# A nanobody against an archaeal antibiotic biosynthesis monooxygenase

Target, the monooxygenase: MTITLIATMSIREGMMEDAKKALKEGVPKVLANEPGLLEYSPHTVGGKGNENLIIFYEIYKDQEAQKIHGENQRKFDFMHTFGRYVDRNVPVDFKFCSKIL

Starting nanobody: QVQLVESGGGLVQAGGSLRLSCAVSGRDLNPLFMGWFRQAPGKEREFVATIIVRFDLDLYADSVKGRFTISRDTAKNMVFLQMNSLKIEDTALYYCAVAGFGSSSISFSASSYAYWGQGTQVTVSS

This is the structural model for those sequences.
């Protein structure tokens, strides 16, 4: 059974373009190295007040694929680089989801 | 099942240092956050520090920034809290906590952490 995860975080004021650059460089490398990661797509959020938000939409083949992703994150420089741009004063939120259909 | 065992607490003079350790064991553990909370007598449990595992990103309560450092040893499944420049107000029972796979989790919220240790006492004297 697949696992859907919505991860929400805030980017530090003035750092969104740097964060996007890191994601554009790094996300394709993660997907190429993780066949169990079926969807891994960061998004900006529309609307006033959401200018600094990034949401990751993620689908894992199973729990093992999610564990592999977690272990691999330290192997990719972009995760360390992207982490620097995350606003440490705003909670990071993880929601595990189930498809209705 | 997941088990967390803290150690390294004790009595220390203000301005001193302590290093807390947490041994984490259990099958099917897919941590999202690994962190530390504390509870002083008569007060609510409060956030101290956490690591967002996915980003290897350490977060701190304002009251401990610059004095405390959280770290982990993934090979040994250990989480550490290095506490420097200790103050009397740091006196508390310190808990290791893990937010696991499959639940909604918010990094600073104690309710997001499903697994807790028994705590280790830190007492700071003048």
């Amino acid at each position: 059974m697949t696992i859907t995860l919505i991860a929400t975080m805030s980017i530090r004021e003035g750092m969104m373009e740097d964060a996007k650059k890191a994601l554009k460089e790094g996300v394709p490398k993660v997907l190429a190295n993780e066949p169990g990661l079926l969807e891994y797509s960061p998004h900006t959020v529309g609307g006033k007040g959401n200018e600094n938000l990034i949401i990751f939409y993620e689908i894992y083949k199973d729990q093992e694929a999610q564990k592999i992703h977690g272990e691999n994150q330290r192997k990719f420089d972009f995760m360390h680089t992207f982490g620097r741009y995350v606003d440490r004063n705003v909670p990071v939120d993880f929601k595990f989801c189930s498809k209705i259909l | 099942q997941v088990q967390l065992v803290e150690s390294g607490g004790g009595l220390v003079q203000a301005g001193g240092s302590l290093r807390l350790s947490c041994a984490v064991s259990g099958r099917d553990l897919n941590p999202l956050f690994m962190g530390w909370f504390r509870q002083a007598p008569g007060k609510e449990r409060e956030f101290v520090a956490t690591i967002i595992v996915r980003f290897d990103l350490d977060l701190y309560a304002d009251s401990v920034k610059g004095r405390f450092t959280i770290s982990r040893d993934t090979a040994k499944n250990m989480v550490f809290l290095q506490m420097n420049s200790l103050k009397i107000e740091d006196t508390a029972l310190y808990y290791c906590a893990v937010a696991g796979f499959g639940s909604s989790s918010i990094s600073f919220s104690a309710s997001s952490y499903a697994y807790w240790g028994q705590g280790t006492q830190v007492t700071v004297s003048s």

Residues are numbered sequentially along each chain, not by an antibody scheme. All structures and binding effects here are computed predictions, not measurements.

The site combines target helices with a sheet whose exposed strand runs through V92, F94 and F96. The binder's CDR3 pairs with that strand, CDR1 rests on its phenylalanines, and CDR2 reaches toward the target's M9, E58 and R88. Every change is to the binder, and each mutant is built on and compared with the running best, initially the starting nanobody.

## CDR2 and the neighbouring loops

With L29G, R54E and S104N, is binding tightened or loosened?

Result: Tightened, the prediction says, and all three carry forward. In CDR2, R54 gives up a salt bridge with the target's E58. The new E54 sits near that like charge but hydrogen-bonds to the target's H69, while the binder's F55 gains contact with the target's A7, F56 and F94. In CDR3, N104 lies against the target's K95 and bonds to the F96 backbone, where serine only grazed the strand. Position 29 has no steady contact either way. These gains may outweigh the repulsion.

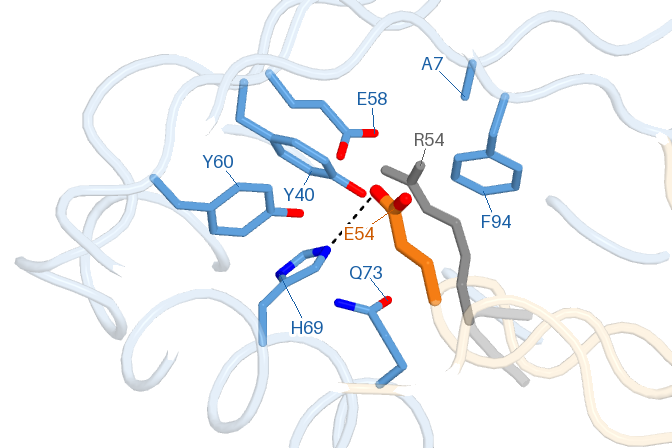
R54E near the target's E58 and H69, with the old side chain gray, the new one orange and target residues blue. Dashes in these pictures mark polar contacts in a single prediction; the text counts only contacts that most of the models share.

What are I52L, F101T and F108D likely to do to binding?

Result: Likely diminish it. L52 keeps isoleucine's contacts, but CDR3 loses two rings. F101 spans the target's I3, Q63, Q66 and F96, whereas threonine reaches only F96. F108 covers the target's N89 to P91, and aspartate only P91. Less buried nonpolar surface is a plausible cause.

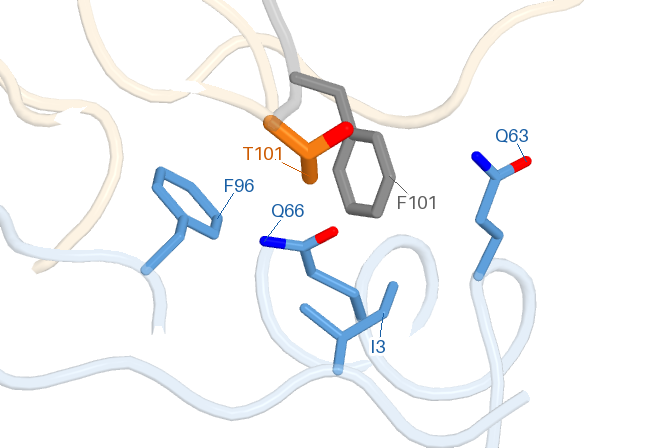
F101T beside the target's I3, Q63, Q66 and F96.

How is the thermodynamic favourability of binding affected by F55L, L57P and F101Y?

Result: It is predicted to fall sharply, and no reliable complex emerges. In the running best, F55 occupies a hydrophobic pocket lined by the target's A7, M9, F56, M79 and F94, and L57 lies on its G83, V86 and R88. Leucine may underfill the pocket, proline may distort CDR2, or tyrosine's hydroxyl may fit poorly at 101.

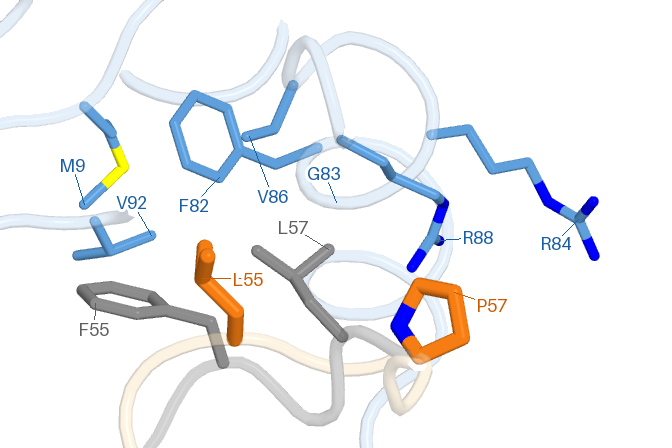
F55L and L57P near the target's M9, V86 and R88.

If L32V, E54A and L57F were adopted, would they be worth keeping?

Result: No, predicted binding declines. V32 in CDR1 still meets the target's F94 and F96, and F57 extends leucine's reach to the target's M9 and V92. A54, however, loses the hydrogen bond to the target's H69, which may matter more than shedding the repulsive charge.

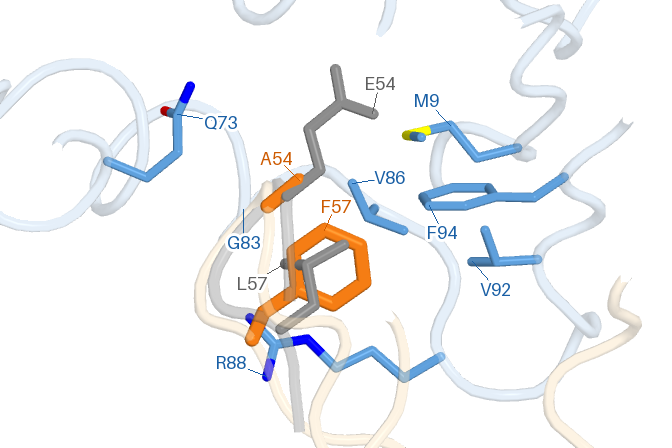
E54A and L57F with the target's M9, Q73, R88 and V92.

## CDR3 and the target's exposed strand

Would the binder bind better or worse after S107I and F108V?

Result: Much worse, the prediction suggests, with no dependable binding arrangement. S107 bonds to the target's V92 backbone through both its own backbone and its hydroxyl. Isoleucine has no hydroxyl, and valine probably covers less of the target's N89 to P91 than F108 does.

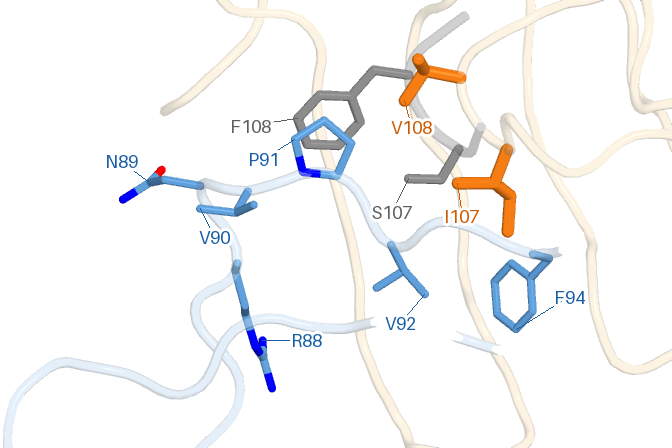
S107I and F108V beside the target's N89, P91 and V92.

With S105Y, I106T and S107M, is binding tightened or loosened?

Result: Greatly loosened, by the look of the model. Y105 keeps the backbone pairing with the target's F94 and adds side-chain contact, while T106 trades contact with the target's P91 for a bond to D93. But M107 leans on P91 and loses serine's bonds to V92, and the binder's L32 leaves the target's F94 and F96. The added bulk may disturb the strand pairing.

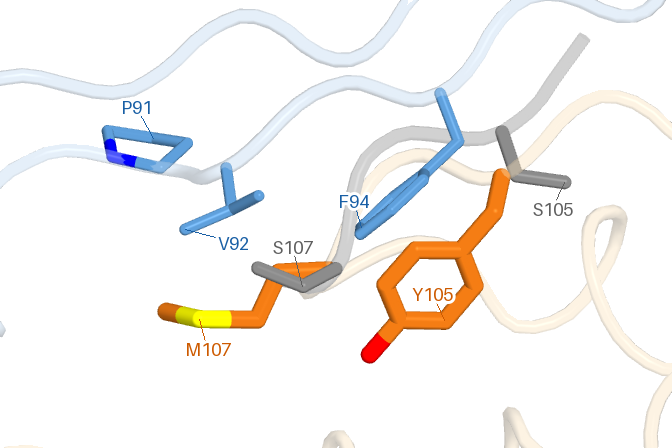
S105Y and S107M along the target's P91, V92 and F94.

What are I52S, E54H and D58E likely to do to binding?

Result: Likely diminish it severely, as the complex cannot be modelled with confidence. The changes remove I52's hydrophobic cover over the target's V92 and F94, replace the partner of its H69, and lengthen the acid that pairs with its R88. Any could be responsible.

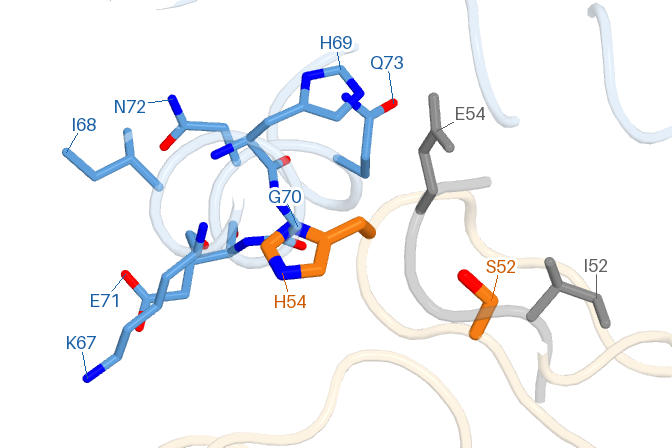
I52S and E54H laid onto the earlier design's pose, near the target's H69, G70 and Q73.

How is the thermodynamic favourability of binding affected by F33L, S103E and I106T?

Result: It goes up in the prediction, making this mutant the running best. L33 in CDR1 and T106 only brush the target's F94 and P91, where their predecessors sat firmly, and position 103 stays marginal. The contacts do not explain the gain.

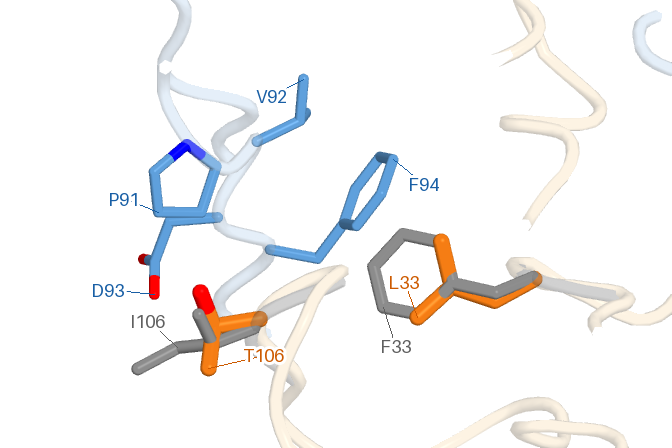
F33L and I106T with the target's P91, V92, D93 and F94.

If L32Y, G102V and N104F were adopted, would they be worth keeping?

Result: No, binding is expected to decline. Y32 keeps leucine's partners, and V102 loses glycine's faint touch on the target's F96. F104 rests on the target's D93 and K95 but cannot make asparagine's bond to the F96 backbone. The binder's E54 also loses its bond to the target's H69, so weaker polar anchoring may be the cost.

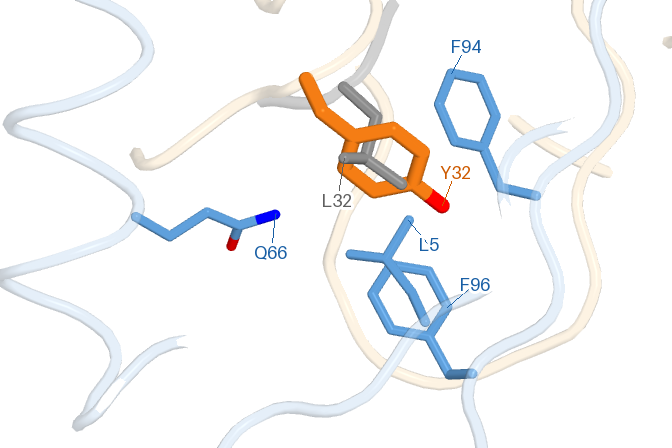
L32Y beside the target's L5, Q66, F94 and F96.

Would the binder bind better or worse after E103Y, S107G and F108V?

Result: Far worse, as modelled. Position 103 remains peripheral, but G107 loses serine's bonds to the target's V92, and V108 keeps only P91 of the ring's partners. The binder's E54 again loses its bond to the target's H69. A small residue at 107 may not suffice, since glycine lacks the hydroxyl and loosens the backbone.

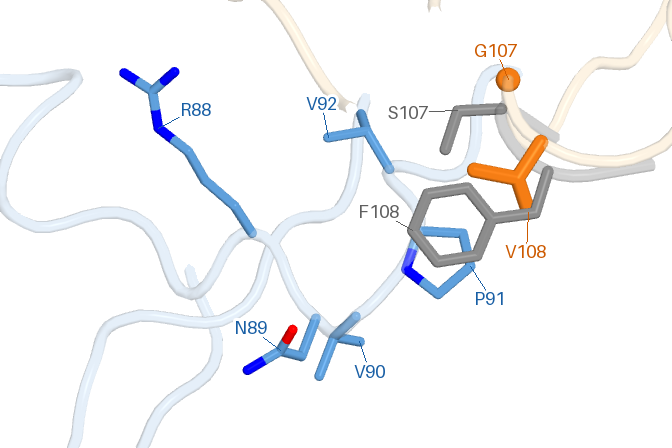
S107G and F108V near the target's N89, V90, P91 and V92.

## CDR1 and the R88 side of the site

With L32T, L57Y and G102P, is binding tightened or loosened?

Result: Loosened, according to the prediction. T32 still meets the target's F94 and F96, though with a more polar side chain, and P102 barely engages. Y57 exchanges leucine's contact with the target's G83 for R88, while the binder's F55 loses the target's M79. A ring at 57 may unsettle CDR2.

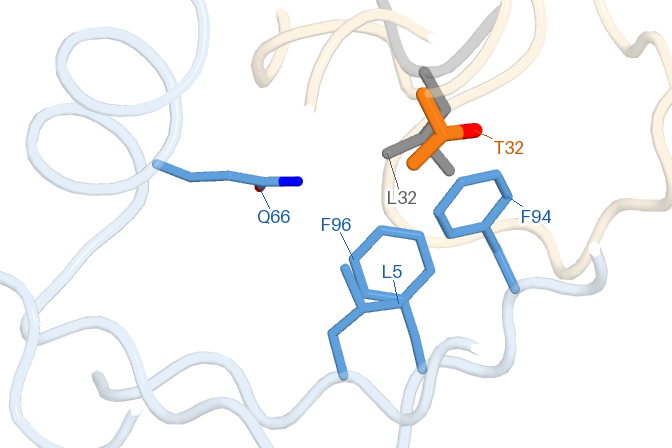
L32T beside the target's L5, Q66, F94 and F96.

What are D58L and L59S likely to do to binding?

Result: Likely almost nothing, so the running best stands. L58 forfeits the salt bridge and backbone bond to the target's R88, while S59 replaces leucine's contact with a bond to that arginine's backbone. Either the new bond compensates or the salt bridge contributes little.

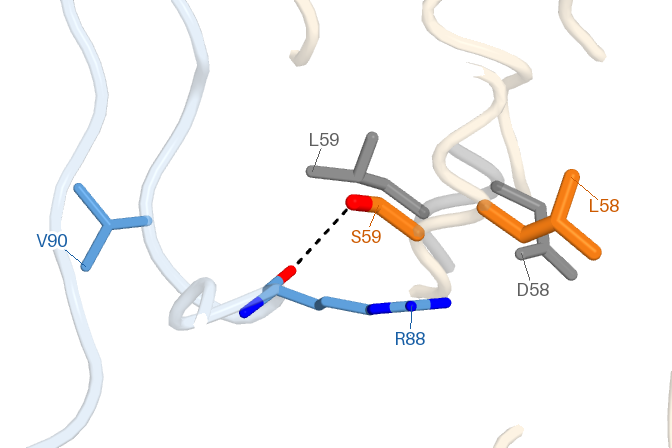
D58L and L59S beside the target's R88 and V90.

How is the thermodynamic favourability of binding affected by D28N, L32Y and F55V?

Result: It drops steeply in the computation. Position 28 remains at the fringe, and Y32 retains the target's F94 and F96. V55 reaches only the target's M9, leaving the rest of phenylalanine's pocket unfilled, which is the likeliest cause.

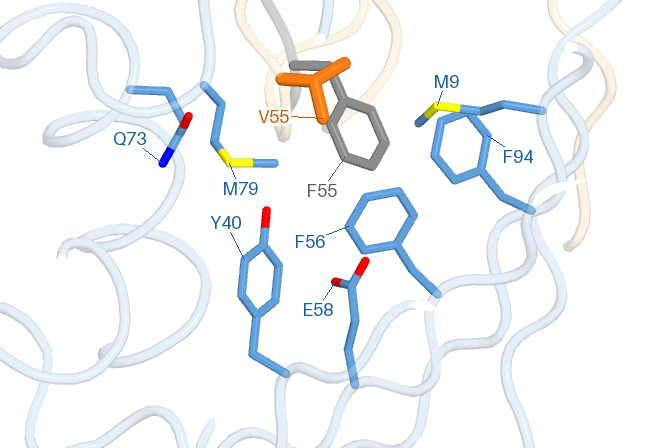
F55V among the target's M9, F56, M79 and F94.

If M34L and S105A were adopted, would they be worth keeping?

Result: Yes, predicted binding improves, and both join the running best. Position 34 has no steady target contact before or after, and A105 preserves serine's backbone pairing with the target's F94. The binder's F55 and F101 even lose the target's F94 and Q63, respectively, so the contacts leave this gain unexplained.

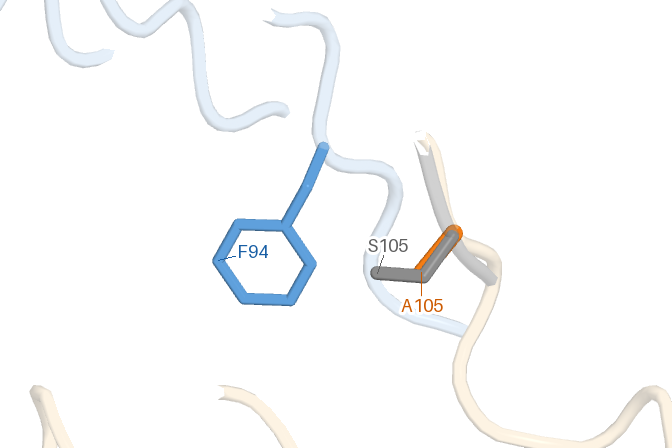
S105A beside the target's F94.

## The pocket and the polar contacts

Would the binder bind better or worse after V53L, F55Y and L57F?

Result: Much worse, it is predicted. Position 53 remains marginal, and F57 adds the target's R88 and V92 to leucine's partners. Y55 bonds to the target's E58 but loses M79, and the binder's D56 comes close to the target's like-charged D77. The new bond may not repay burying a hydroxyl.

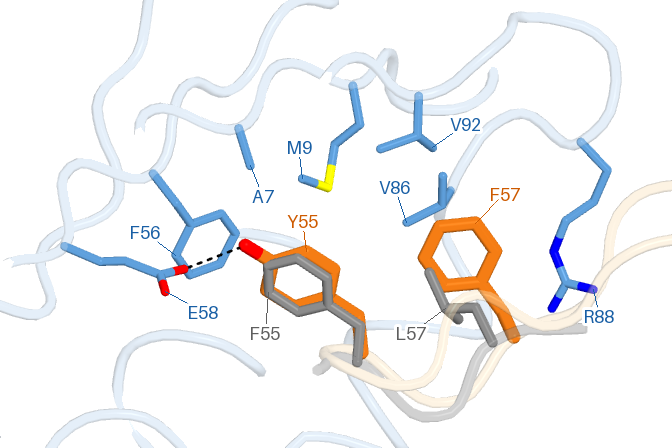
F55Y and L57F with the target's M9, F56, E58 and R88.

With E54R, N104S and A105S, is binding tightened or loosened?

Result: Greatly loosened, in the model. All three restore starting residues. R54 regains its salt bridge with the target's E58 but loses H69, and the binder's F55 leaves the target's A7. Both serines keep their predecessors' bonds to the target backbone, though S104 loses K95. Charge pairing alone seems a poor guide here.

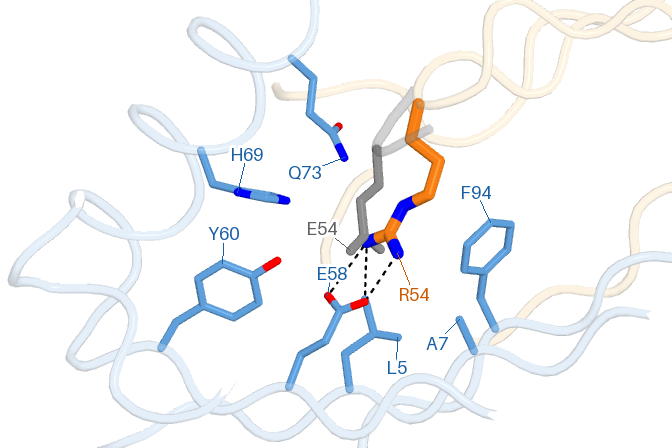
E54R near the target's A7, E58, H69 and F94.

What are N104S, A105S and F108G likely to do to binding?

Result: Likely diminish it greatly. S104 again loses the target's K95 and S105 keeps the pairing, while G108 abandons nearly all of the ring's contact with the target's N89 to P91. Because this mutant and the previous one share both serines, neither F108G nor E54R can be blamed alone.

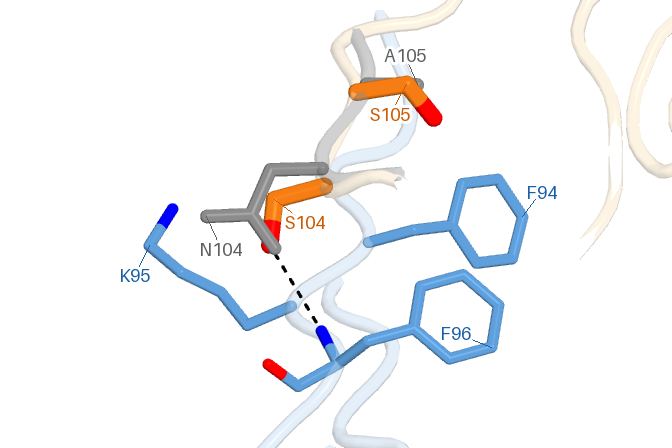
N104S and A105S along the target's F94, K95 and F96.

How is the thermodynamic favourability of binding affected by D56E, A105I and S107I?

Result: It is expected to plunge, and no trustworthy complex forms in the model. Glutamate lengthens the acid that pairs with the target's R74. The isoleucines put branched bulk where small residues pair with the target's F94 and V92, and may crowd that strand.

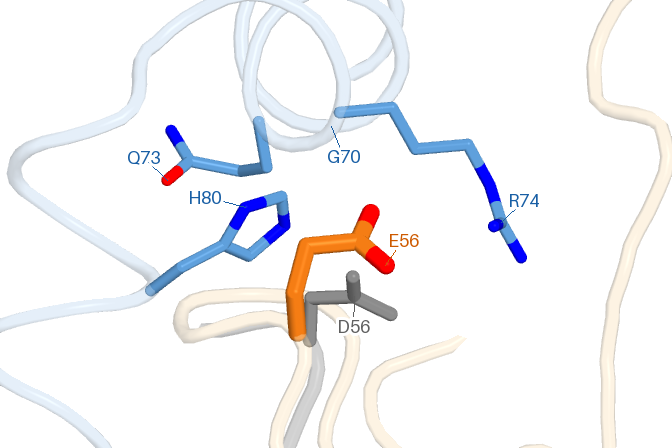
D56E near the target's Q73, R74 and H80.

If F55Y, N104Y and T106V were adopted, would they be worth keeping?

Result: No, predicted binding declines steeply. Y55 keeps the pocket contacts and bonds to the target's E58, and V106 settles on its P91. Yet Y104 loses the bond to the target's F96 backbone, and the binder's E54 now holds the target's H69 only through a backbone bond. The added hydroxyl at 55 may disturb its neighbour.

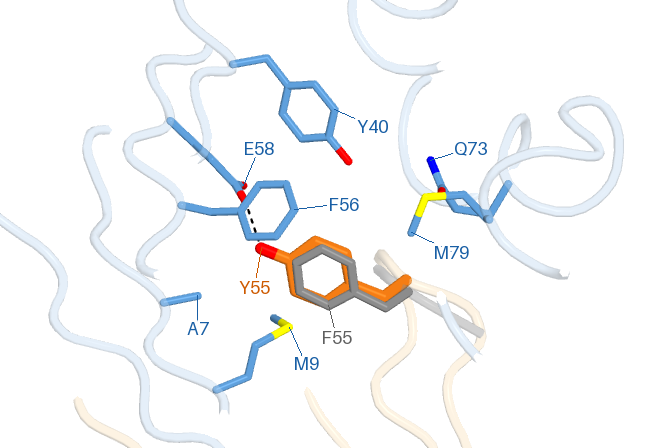
F55Y among the target's A7, M9, F56, E58 and M79.

## What the target wants

The best design carries L29G, F33L, M34L, R54E, S103E, S104N, S105A and I106T. It is predicted to bind far better than the start, with a confidently modelled interface.

Final sequence: QVQLVESGGGLVQAGGSLRLSCAVSGRDGNPLLLGWFRQAPGKEREFVATIIVEFDLDLYADSVKGRFTISRDTAKNMVFLQMNSLKIEDTALYYCAVAGFGENATSFSASSYAYWGQGTQVTVSS

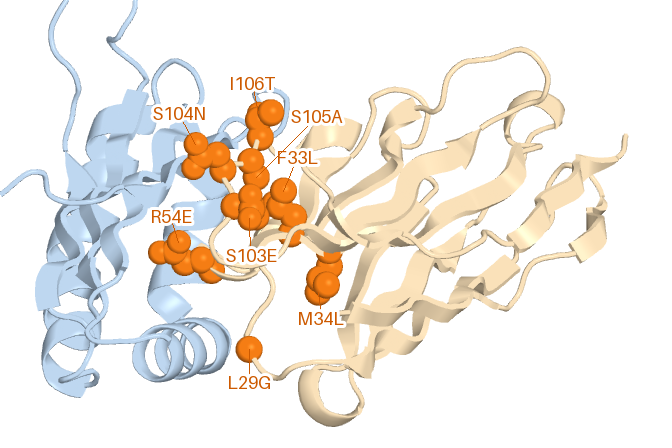
The final complex, with the target pale blue, the binder pale orange and side chains that differ from the start as orange spheres.

Because changes came in groups, single-position preferences are inferences. The predictions favor phenylalanine at binder position 55 for the hydrophobic pocket, and at 101 and 108, near either end of the target's exposed strand. They favor leucine at 32 and 57 and isoleucine at 52 for the surrounding nonpolar surface. Along the strand, they favor N104 for its bond to the target backbone, a small A105, and S107 with its hydroxyl. E54 appears to suit the target's H69 despite the nearby E58, whereas the binder's D58 salt bridge looks dispensable when serine occupies 59.

The predictions argue against shrinking the three phenylalanines, adding a hydroxyl at 55, placing rings at 32, 57 or 104, crowding 105, or replacing S107.